# Designing a minibinder for a Roadblock/LAMTOR2 domain

The binder covers a surface made of a helix, the exposed edge of a β-sheet and the loop that joins them. This surface belongs to a Roadblock/LAMTOR2 domain-containing protein from Micromonosporaceae.

The target's sequence is: MIDNRGAAVEPLPRRERSARFDGPPASAHRESLAGPDTDHAVRTQLAGLRHALPGVRGCVVAGVDGLLISHDLTGDPEPHDLAALAATTFGLGRQAGLALRHGPFRESTVHSHRGYFAVYAVSETVLLAVLGDDGLNVARLHLEARPLANRLADLLHVRTA

The starting design, a 91-residue minibinder, is: SRRRLIIEFVYEDAEDLTPEELEENFEEFLEEIIEAIEEVLEASDDDDDDSDESLEFRAEFLSDNGDALERNPQGLFRNLRVIRIIITRVD

This is the structural model for those sequences.
Amino acid sequence: MIDNRGAAVEPLPRRERSARFDGPPASAHRESLAGPDTDHAVRTQLAGLRHALPGVRGCVVAGVDGLLISHDLTGDPEPHDLAALAATTFGLGRQAGLALRHGPFRESTVHSHRGYFAVYAVSETVLLAVLGDDGLNVARLHLEARPLANRLADLLHVRTA
Amino acid sequence: SRRRLIIEFVYEDAEDLTPEELEENFEEFLEEIIEAIEEVLEASDDDDDDSDESLEFRAEFLSDNGDALERNPQGLFRNLRVIRIIITRVD
Repeated sequence: MIDNRGAAVEPLPRRERSARFDGPPASAHRESLAGPDTDHAVRTQLAGLRHALPGVRGCVVAGVDGLLISHDLTGDPEPHDLAALAATTFGLGRQAGLALRHGPFRESTVHSHRGYFAVYAVSETVLLAVLGDDGLNVARLHLEARPLANRLADLLHVRTA
Repeated sequence: SRRRLIIEFVYEDAEDLTPEELEENFEEFLEEIIEAIEEVLEASDDDDDDSDESLEFRAEFLSDNGDALERNPQGLFRNLRVIRIIITRVD
């Protein structure tokens, strides 16, 4: 029996989670997988990439299982949708590496007529995904994103070695 | 329509493979990619599960610099740690 108003009660995910959306901003912020100070540091790093490199539309940090950890996106697509796509892309890269007996998967770029989508390994369990428009300089993106991935691994305490 | 999707996967290291091994492993890899794409398509609400559209897949194996398949003195291809997959809708 759920008897509290602060939990998943009364048809719950919508209004109570919506009511939690109406709750203090810190409560919504705490629903990320990182604490408030860590989430702020991560979001600052993500915004830094967007400000440093023309053509970056935004970023997500997600688990390889598709679970969104943090993001710097303000429009379409929804951050959760981008996280899921990134996890699929990452999984395909790992499968290809296993089939070809390659070393660890490092990064992927998807290019279509609508723009770029890049995925970077932060660790064995966490990825960084970057969405860019058609004018993005992908070579510069890689040069900026790899150090960012390393900093994220440290901030999230997920560095494996 | 002639839309193309270009996917690149980059790895820290690559196995030194003969041309025969690359070709064999590519076929195995391609089957896994096709299955993954088909699963995504089945999950969508589409009216045309056995549609006539077909996808052409092509894979390239490249060095970091896009440098080619030049043999080293030992006759082995080296450092082909970039896989580029080109997917084209065939009308």

Every structure and effect described here is computed, by comparing predicted interfaces, and none is measured. Each mutant is made from, and judged against, the working design, meaning the best one so far.

## The paired strands and nearby positions

Would a mutant with tryptophan in place of the binder's Glu53 be predicted to bind less well than the starting design? Yes, less well. Neither residue at this loop position makes steady contact with the target, yet the binder shifts. Its Glu15 and Asp64 gain salt bridges to the target's Arg101 and Arg106, while its Tyr11 leaves the target's Pro104. The contacts do not explain why the shift occurs.

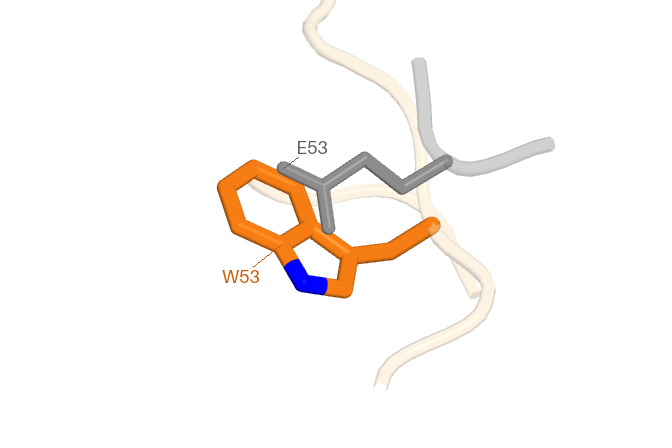
Tryptophan in place of Glu53, with no target residue near enough to draw; close-ups show old side chains in gray, new ones in orange and target residues in blue. These views use one predicted model apiece and draw its polar contacts as dashes; the text follows the consensus of the predictions, so the two can differ.

Do aspartate in place of Ile7 and leucine in place of Asn25 impair predicted binding? Yes, severely, and the mutant has no reliable placement on the target. Ile7, on the binder's first strand, rests against the target's Val110, whereas Asn25, on its first helix, only grazes the target. Burying a charge beside valine is a plausible cause, though the substitutions are not tested separately.

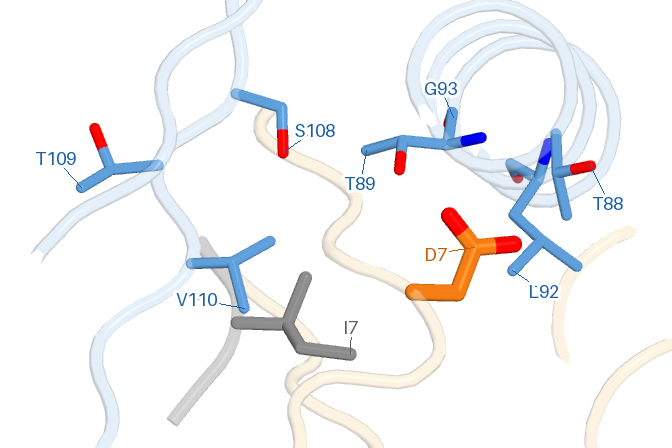
Aspartate in place of Ile7, with target residues including Leu92, Ser108 and Val110.

How is the predicted favourability of binding affected by histidine in place of Arg3, methionine in place of Ile33 and threonine in place of Phe61? It falls sharply, leaving no dependable model of the complex. The original residues lie against the target's His113, Leu92 and Leu100, respectively. Small, polar threonine may cover a leucine poorly, but any of the three could contribute.

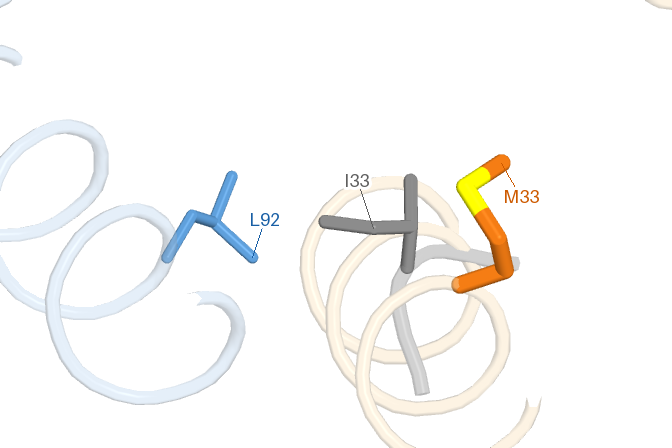
Methionine in place of Ile33, with the target's Leu92.

Is a mutant with valine in place of Ile7 and tryptophan in place of Ala14 expected to bind less well? Yes, far less well, and its position becomes uncertain. Valine offers less side chain to reach the target's Val110. Ala14 sits in a binder loop against the target's His102, where a bulky indole may not fit.

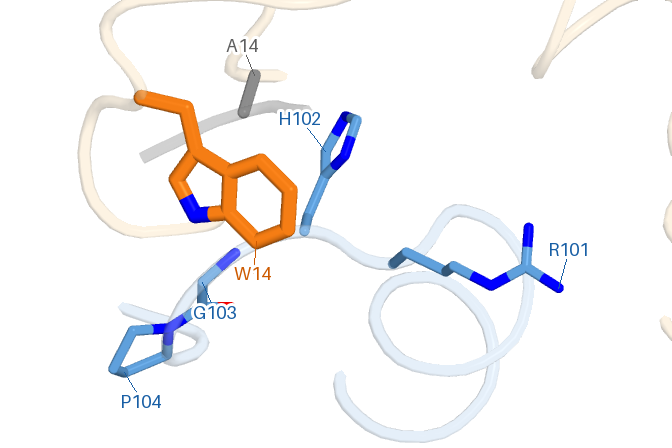
Tryptophan in place of Ala14, with the target's Arg101, His102, Gly103 and Pro104.

Do valine in place of Arg3 and glutamate in place of Asp13 impair modelled binding? Yes, binding is impaired. Valine loses arginine's contact with the target's His113, while glutamate keeps the backbone hydrogen bond to the target's Gly103. The binder also shifts, and its Glu8 loses a hydrogen bond to the target's Ser108. The lost contacts point tentatively toward position 3.

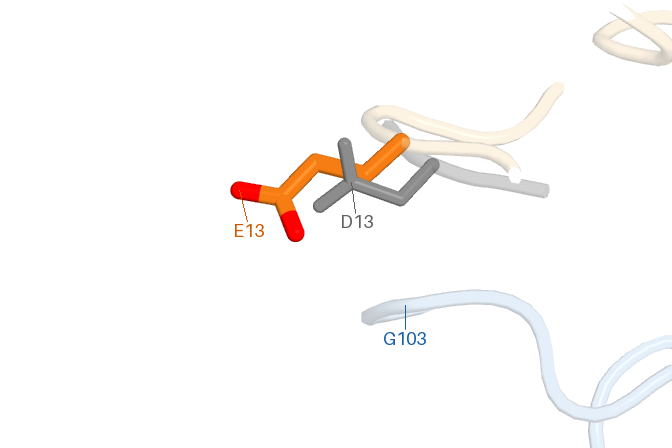
Glutamate in place of Asp13, with the target's Gly103.

## The binder's helix and the target's nonpolar face

What do valine in place of Leu5 and isoleucine in place of Ala36 do to the predicted favourability of binding? It goes up, and this mutant becomes the working design. Valine only brushes the target's Val110, which leucine lay against, and the binder's Glu8 loses its bond to the target's Ser108. On the helix, isoleucine keeps alanine's contact with the target's Leu92. Its larger nonpolar surface may cover that leucine better, although neither substitution is tested alone.

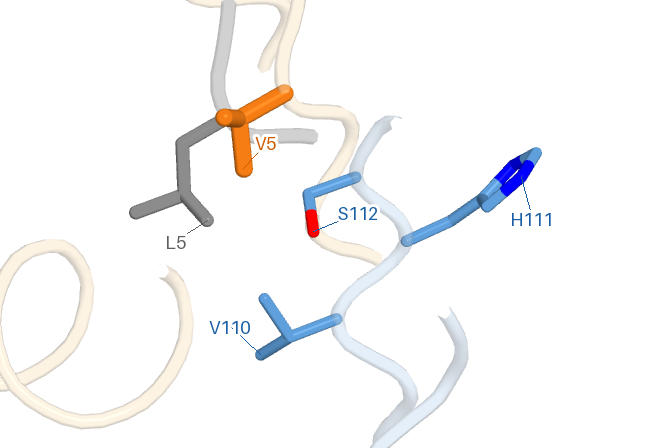
Valine in place of Leu5, with the target's Val110, His111 and Ser112.

Would asparagine in place of Leu22, lysine in place of Ile33 and methionine in place of Leu80 be predicted to weaken binding? Yes, greatly, and no convincing arrangement emerges. Leu22 and Ile33 meet the target's Leu100 and Leu92, so an amide and a charge there probably spoil nonpolar packing. Leu80 bonds to the target's His102 through its backbone, which methionine could in principle also do.

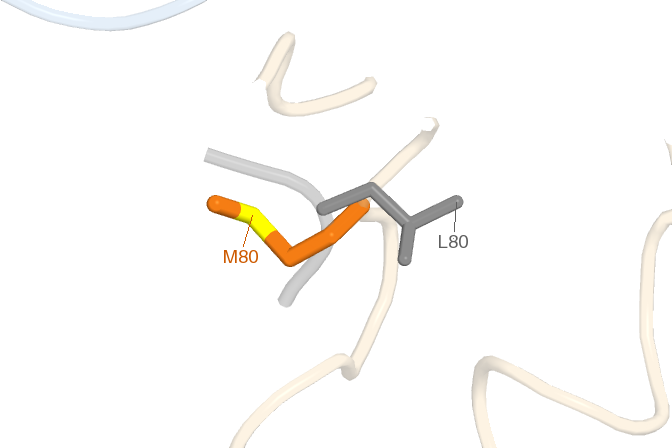
Methionine in place of Leu80, with no target residue near enough to draw.

Do methionine in place of Ile36, histidine in place of Phe61 and leucine in place of Ile83 impair computed binding? Yes, badly, and the mutant cannot be placed with confidence. Ile36 touches the target's Leu92, while Phe61 and Ile83, on the binder's second and third strands, touch the target's Leu100. Histidine brings polarity to this greasy patch and the others alter its shape, so the cause remains unresolved.

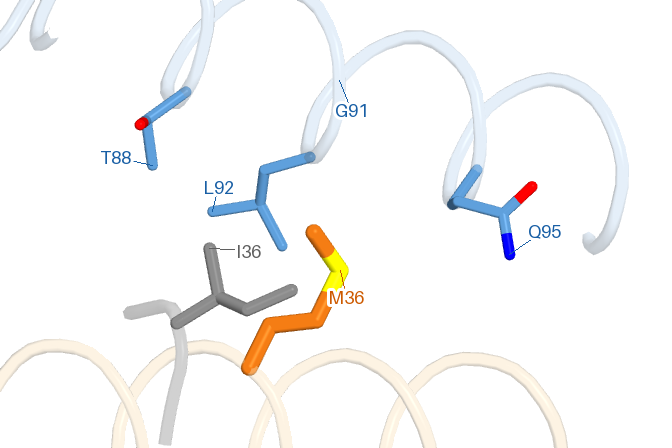
Methionine in place of Ile36, with the target's Thr88, Gly91, Leu92 and Gln95.

## The helix end and the flanking loops

How does the predicted favourability of binding respond to asparagine in place of Asp13 and phenylalanine in place of Ser44? It rises, and both substitutions enter the working design. Asparagine preserves the backbone bond to the target's Gly103. Serine, at the end of the binder's helix, hardly reaches the target, but phenylalanine settles against the target's Val110, Ser112, Gly115, Tyr116 and Phe117. Filling this partly nonpolar site is the likelier source of the gain.

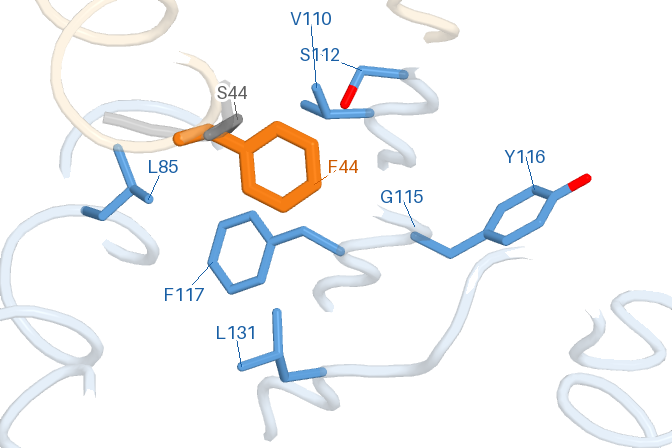
Phenylalanine in place of Ser44, with target residues including Leu85, Val110 and Phe117.

Would a mutant with asparagine in place of Arg3, threonine in place of Ile7 and histidine in place of Phe44 be expected to bind less well? Yes, much less well, with no trustworthy binding position. Arg3 lies against the target's His113, and Ile7 and Phe44 both meet the target's Val110. Making both of these partners of the valine more polar probably undermines the packing there.

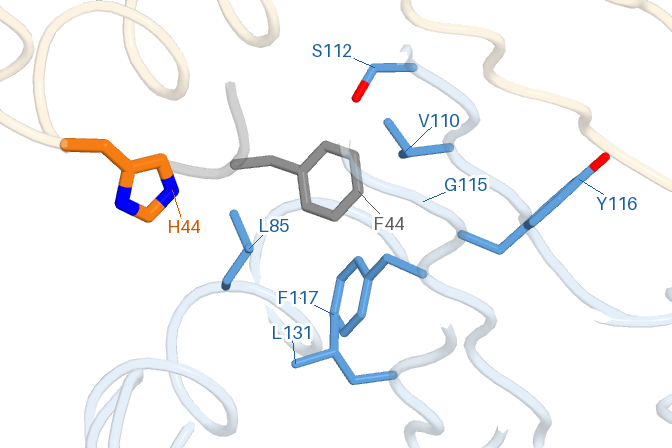
Histidine in place of Phe44, with target residues including Val110, Ser112 and Phe117.

Do glutamine in place of Asn25, asparagine in place of Phe44 and isoleucine in place of Asp45 impair predicted binding? Yes, heavily. Glutamine, like its predecessor, only skims the target. Asparagine gives up the ring's packing and just grazes the target's Leu85, and isoleucine loses aspartate's contact with the target's Ser112. The binder's Phe9, Ala14 and Leu22 also lose contacts, suggesting that emptying the site at position 44 may loosen the wider interface.

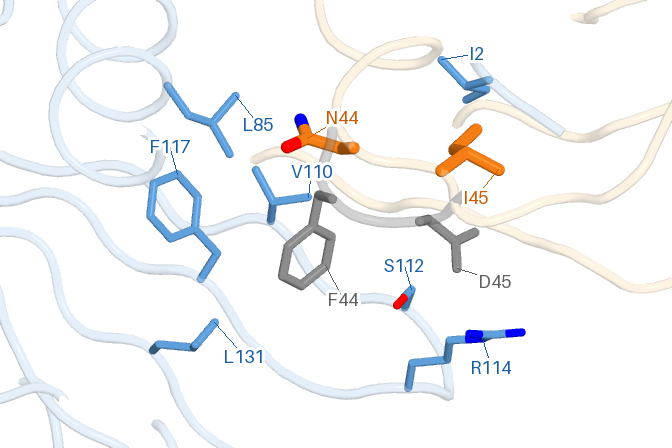
Asparagine in place of Phe44 and isoleucine in place of Asp45, with target residues including Leu85, Ser112 and Phe117.

How is the modelled favourability of binding affected by aspartate in place of Glu12, phenylalanine in place of Ile37 and arginine in place of Asp47? It goes down. Aspartate gains a salt bridge to the target's Arg106 but stops packing against its Pro104, and phenylalanine makes fuller contact with the target's Leu92. Arginine loses Asp47's hydrogen bond to the target's His113 and salt bridge to its Arg114. Reversing the charge beside that arginine may outweigh the gains.

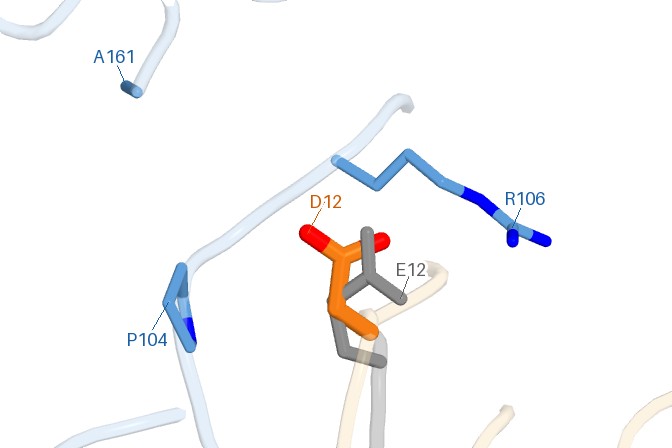
Aspartate in place of Glu12, with the target's Pro104, Arg106 and Ala161.

Is a mutant with glutamate in place of Asn13, valine in place of Ile33 and methionine in place of Asp45 predicted to bind less well? No, it is predicted to bind better, and all three are carried forward. Glutamate retains the backbone bond to the target's Gly103, valine still meets the target's Leu92, and methionine leaves the target's Ser112 and scarcely touches its Arg114. The binder's Phe44 trades the target's Ser112 and Tyr116 for Leu85, and its Phe26 leaves the target's Leu100. These contacts offer no clear explanation for the gain.

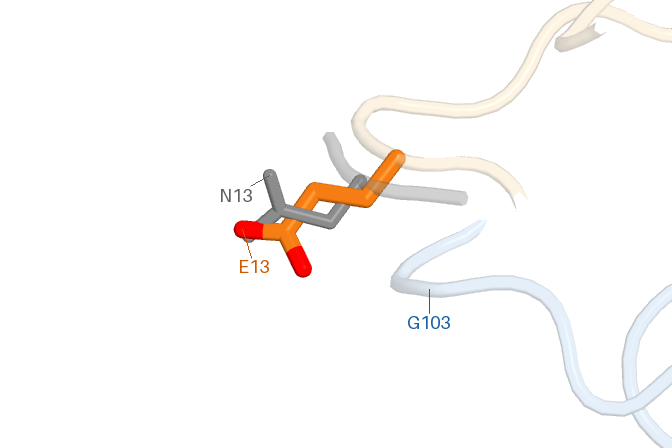
Glutamate in place of Asn13, with the target's Gly103.

## The target's connecting loop and outlying positions

Does glycine in place of Ala14 impair predicted binding? No, it improves binding, and joins the working design. Alanine's packing against the target's His102 fades, as do the hydrogen bonds from the binder's Glu15 and Leu80 to that histidine. The backbone bond to the target's Gly103 passes from the binder's Glu13 to Glu12. The binder's Glu15 now pairs backbones with the target's Arg101, and its Leu17 leans on the same arginine. Glycine's flexibility plausibly lets the two loops fit more closely.

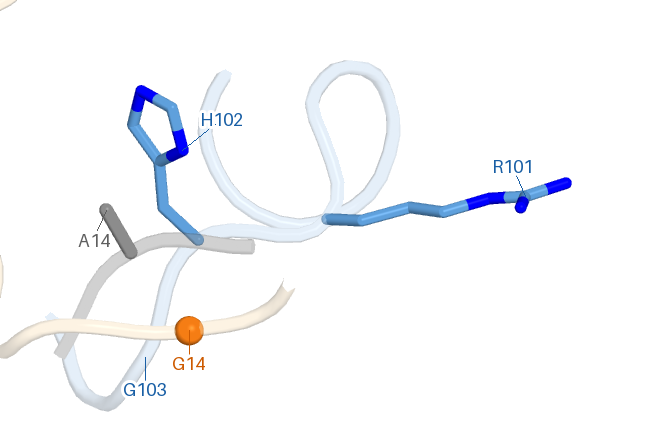
Glycine in place of Ala14, with the target's Arg101, His102 and Gly103.

What happens to the computed favourability of binding with glutamine in place of Tyr11 and aspartate in place of Glu12? It drops. Tyrosine hydrogen-bonds to the backbone of the target's Gly93 and Gly97, and lies against both, along with His102, Pro104 and Phe105. Glutamine keeps only the bond to Gly93. Aspartate again forms a salt bridge with the target's Arg106, but the binder shifts and its Phe9 leaves the target's Phe105. Losing the aromatic ring is the likelier cost.

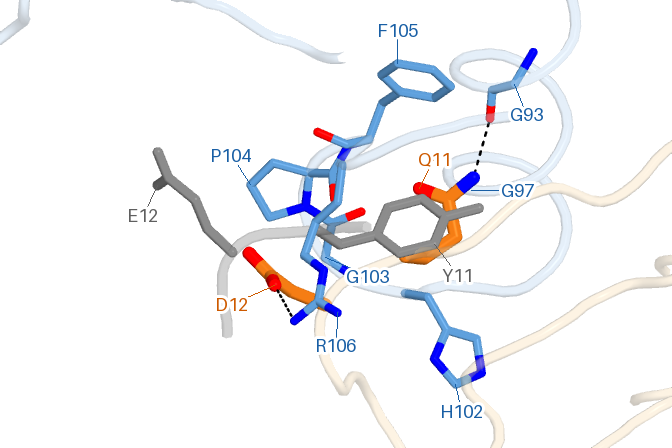
Glutamine in place of Tyr11 and aspartate in place of Glu12, with target residues including Gly93, Gly97, Phe105 and Arg106.

Would threonine in place of Ile6, glutamine in place of Tyr11 and arginine in place of Asn25 be expected to weaken binding? Yes, drastically, leaving the binder's placement in doubt. Ile6 pairs backbones with the target's His111, and Asn25 by now hydrogen-bonds to the backbone of the target's Ala99. Tyrosine's ring is again removed, and arginine may be too long to reproduce asparagine's bond, but their shares cannot be separated.

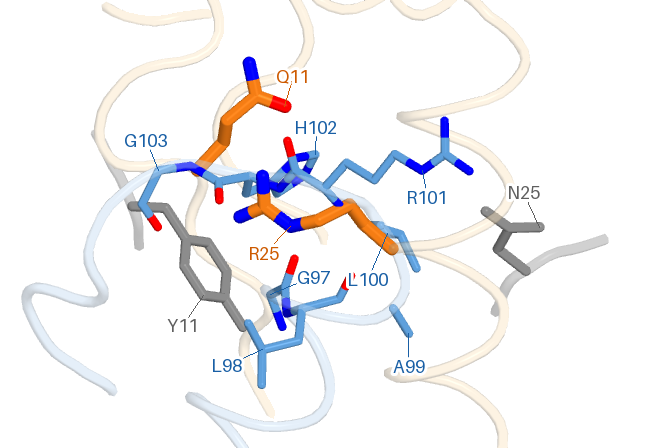
Glutamine in place of Tyr11 and arginine in place of Asn25, with target residues including Gly97, Ala99 and Arg101.

Do tryptophan in place of Glu53 and aspartate in place of Arg81 impair modelled binding? Yes, markedly. Tryptophan reaches the target's Arg15, where glutamate had no steady partner, while aspartate loses arginine's packing against the target's His102. The binder shifts, gaining some contacts, but its Phe9, Leu22 and Asp46 part from the target's Ala96, Leu100 and His113. Tryptophan alone was unfavourable in the starting design, so aspartate need not account for the whole loss.

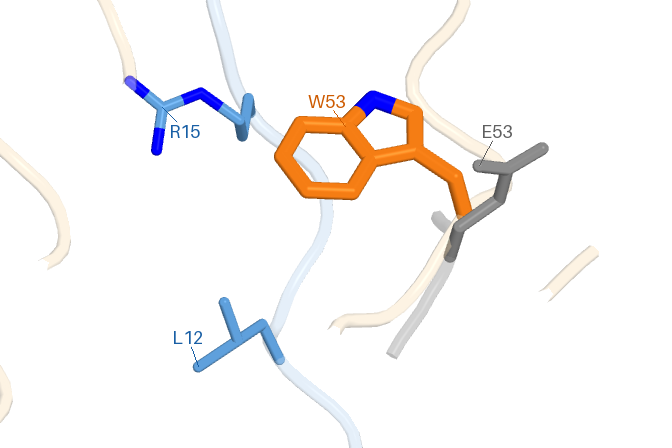
Tryptophan in place of Glu53, with the target's Leu12 and Arg15.

## The complete interface

The best design overall is the mutant that introduces Gly14. It also carries Val5, Glu13, Val33, Ile36, Phe44 and Met45, and is predicted to bind far better than the starting design, with a confidently modelled interface.

Its sequence is: SRRRVIIEFVYEEGEDLTPEELEENFEEFLEEVIEIIEEVLEAFMDDDDDSDESLEFRAEFLSDNGDALERNPQGLFRNLRVIRIIITRVD

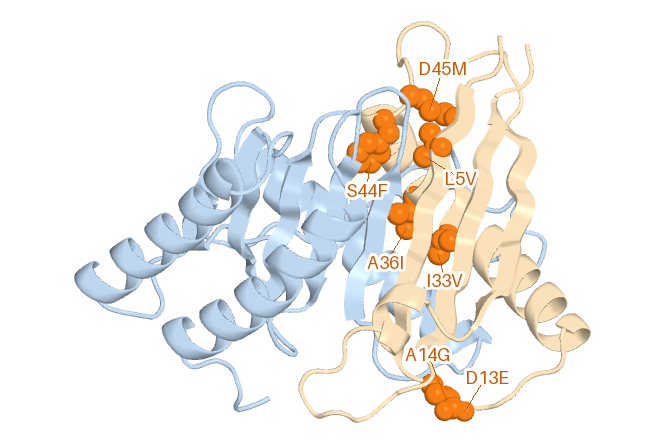
The final complex, with the target in pale blue, the binder in pale orange and side chains that differ from the start as orange spheres.

The predictions favor a binder strand, positions 6 to 12, that pairs its backbone with the target's sheet edge and adjoining loop, from Gly103 to His111. On that strand, Ile7 covers the target's Val110, while the rings of Phe9 and Tyr11 lie over the target's helix at Gly93, where the absence of a side chain leaves room. Flexible glycine is favored at binder position 14.

Nonpolar side chains are favored at binder positions 33, 36 and 37 around the target's Leu92, and at 17, 22, 61 and 83 around its Leu100. Phenylalanine at binder position 44 fills the site by the target's Leu85, Val110 and Phe117. At the rim, the binder's acidic Glu15 and Asp46 complement the target's Arg101 and Arg114.

The predictions disfavor polar or charged replacements in the nonpolar patches, loss of the rings at binder positions 11 and 44, tryptophan at 14 or 53, and a positive charge near the target's Arg114. Most of these preferences are inferred from combined substitutions; only glycine at 14 and tryptophan at 53 are assessed alone.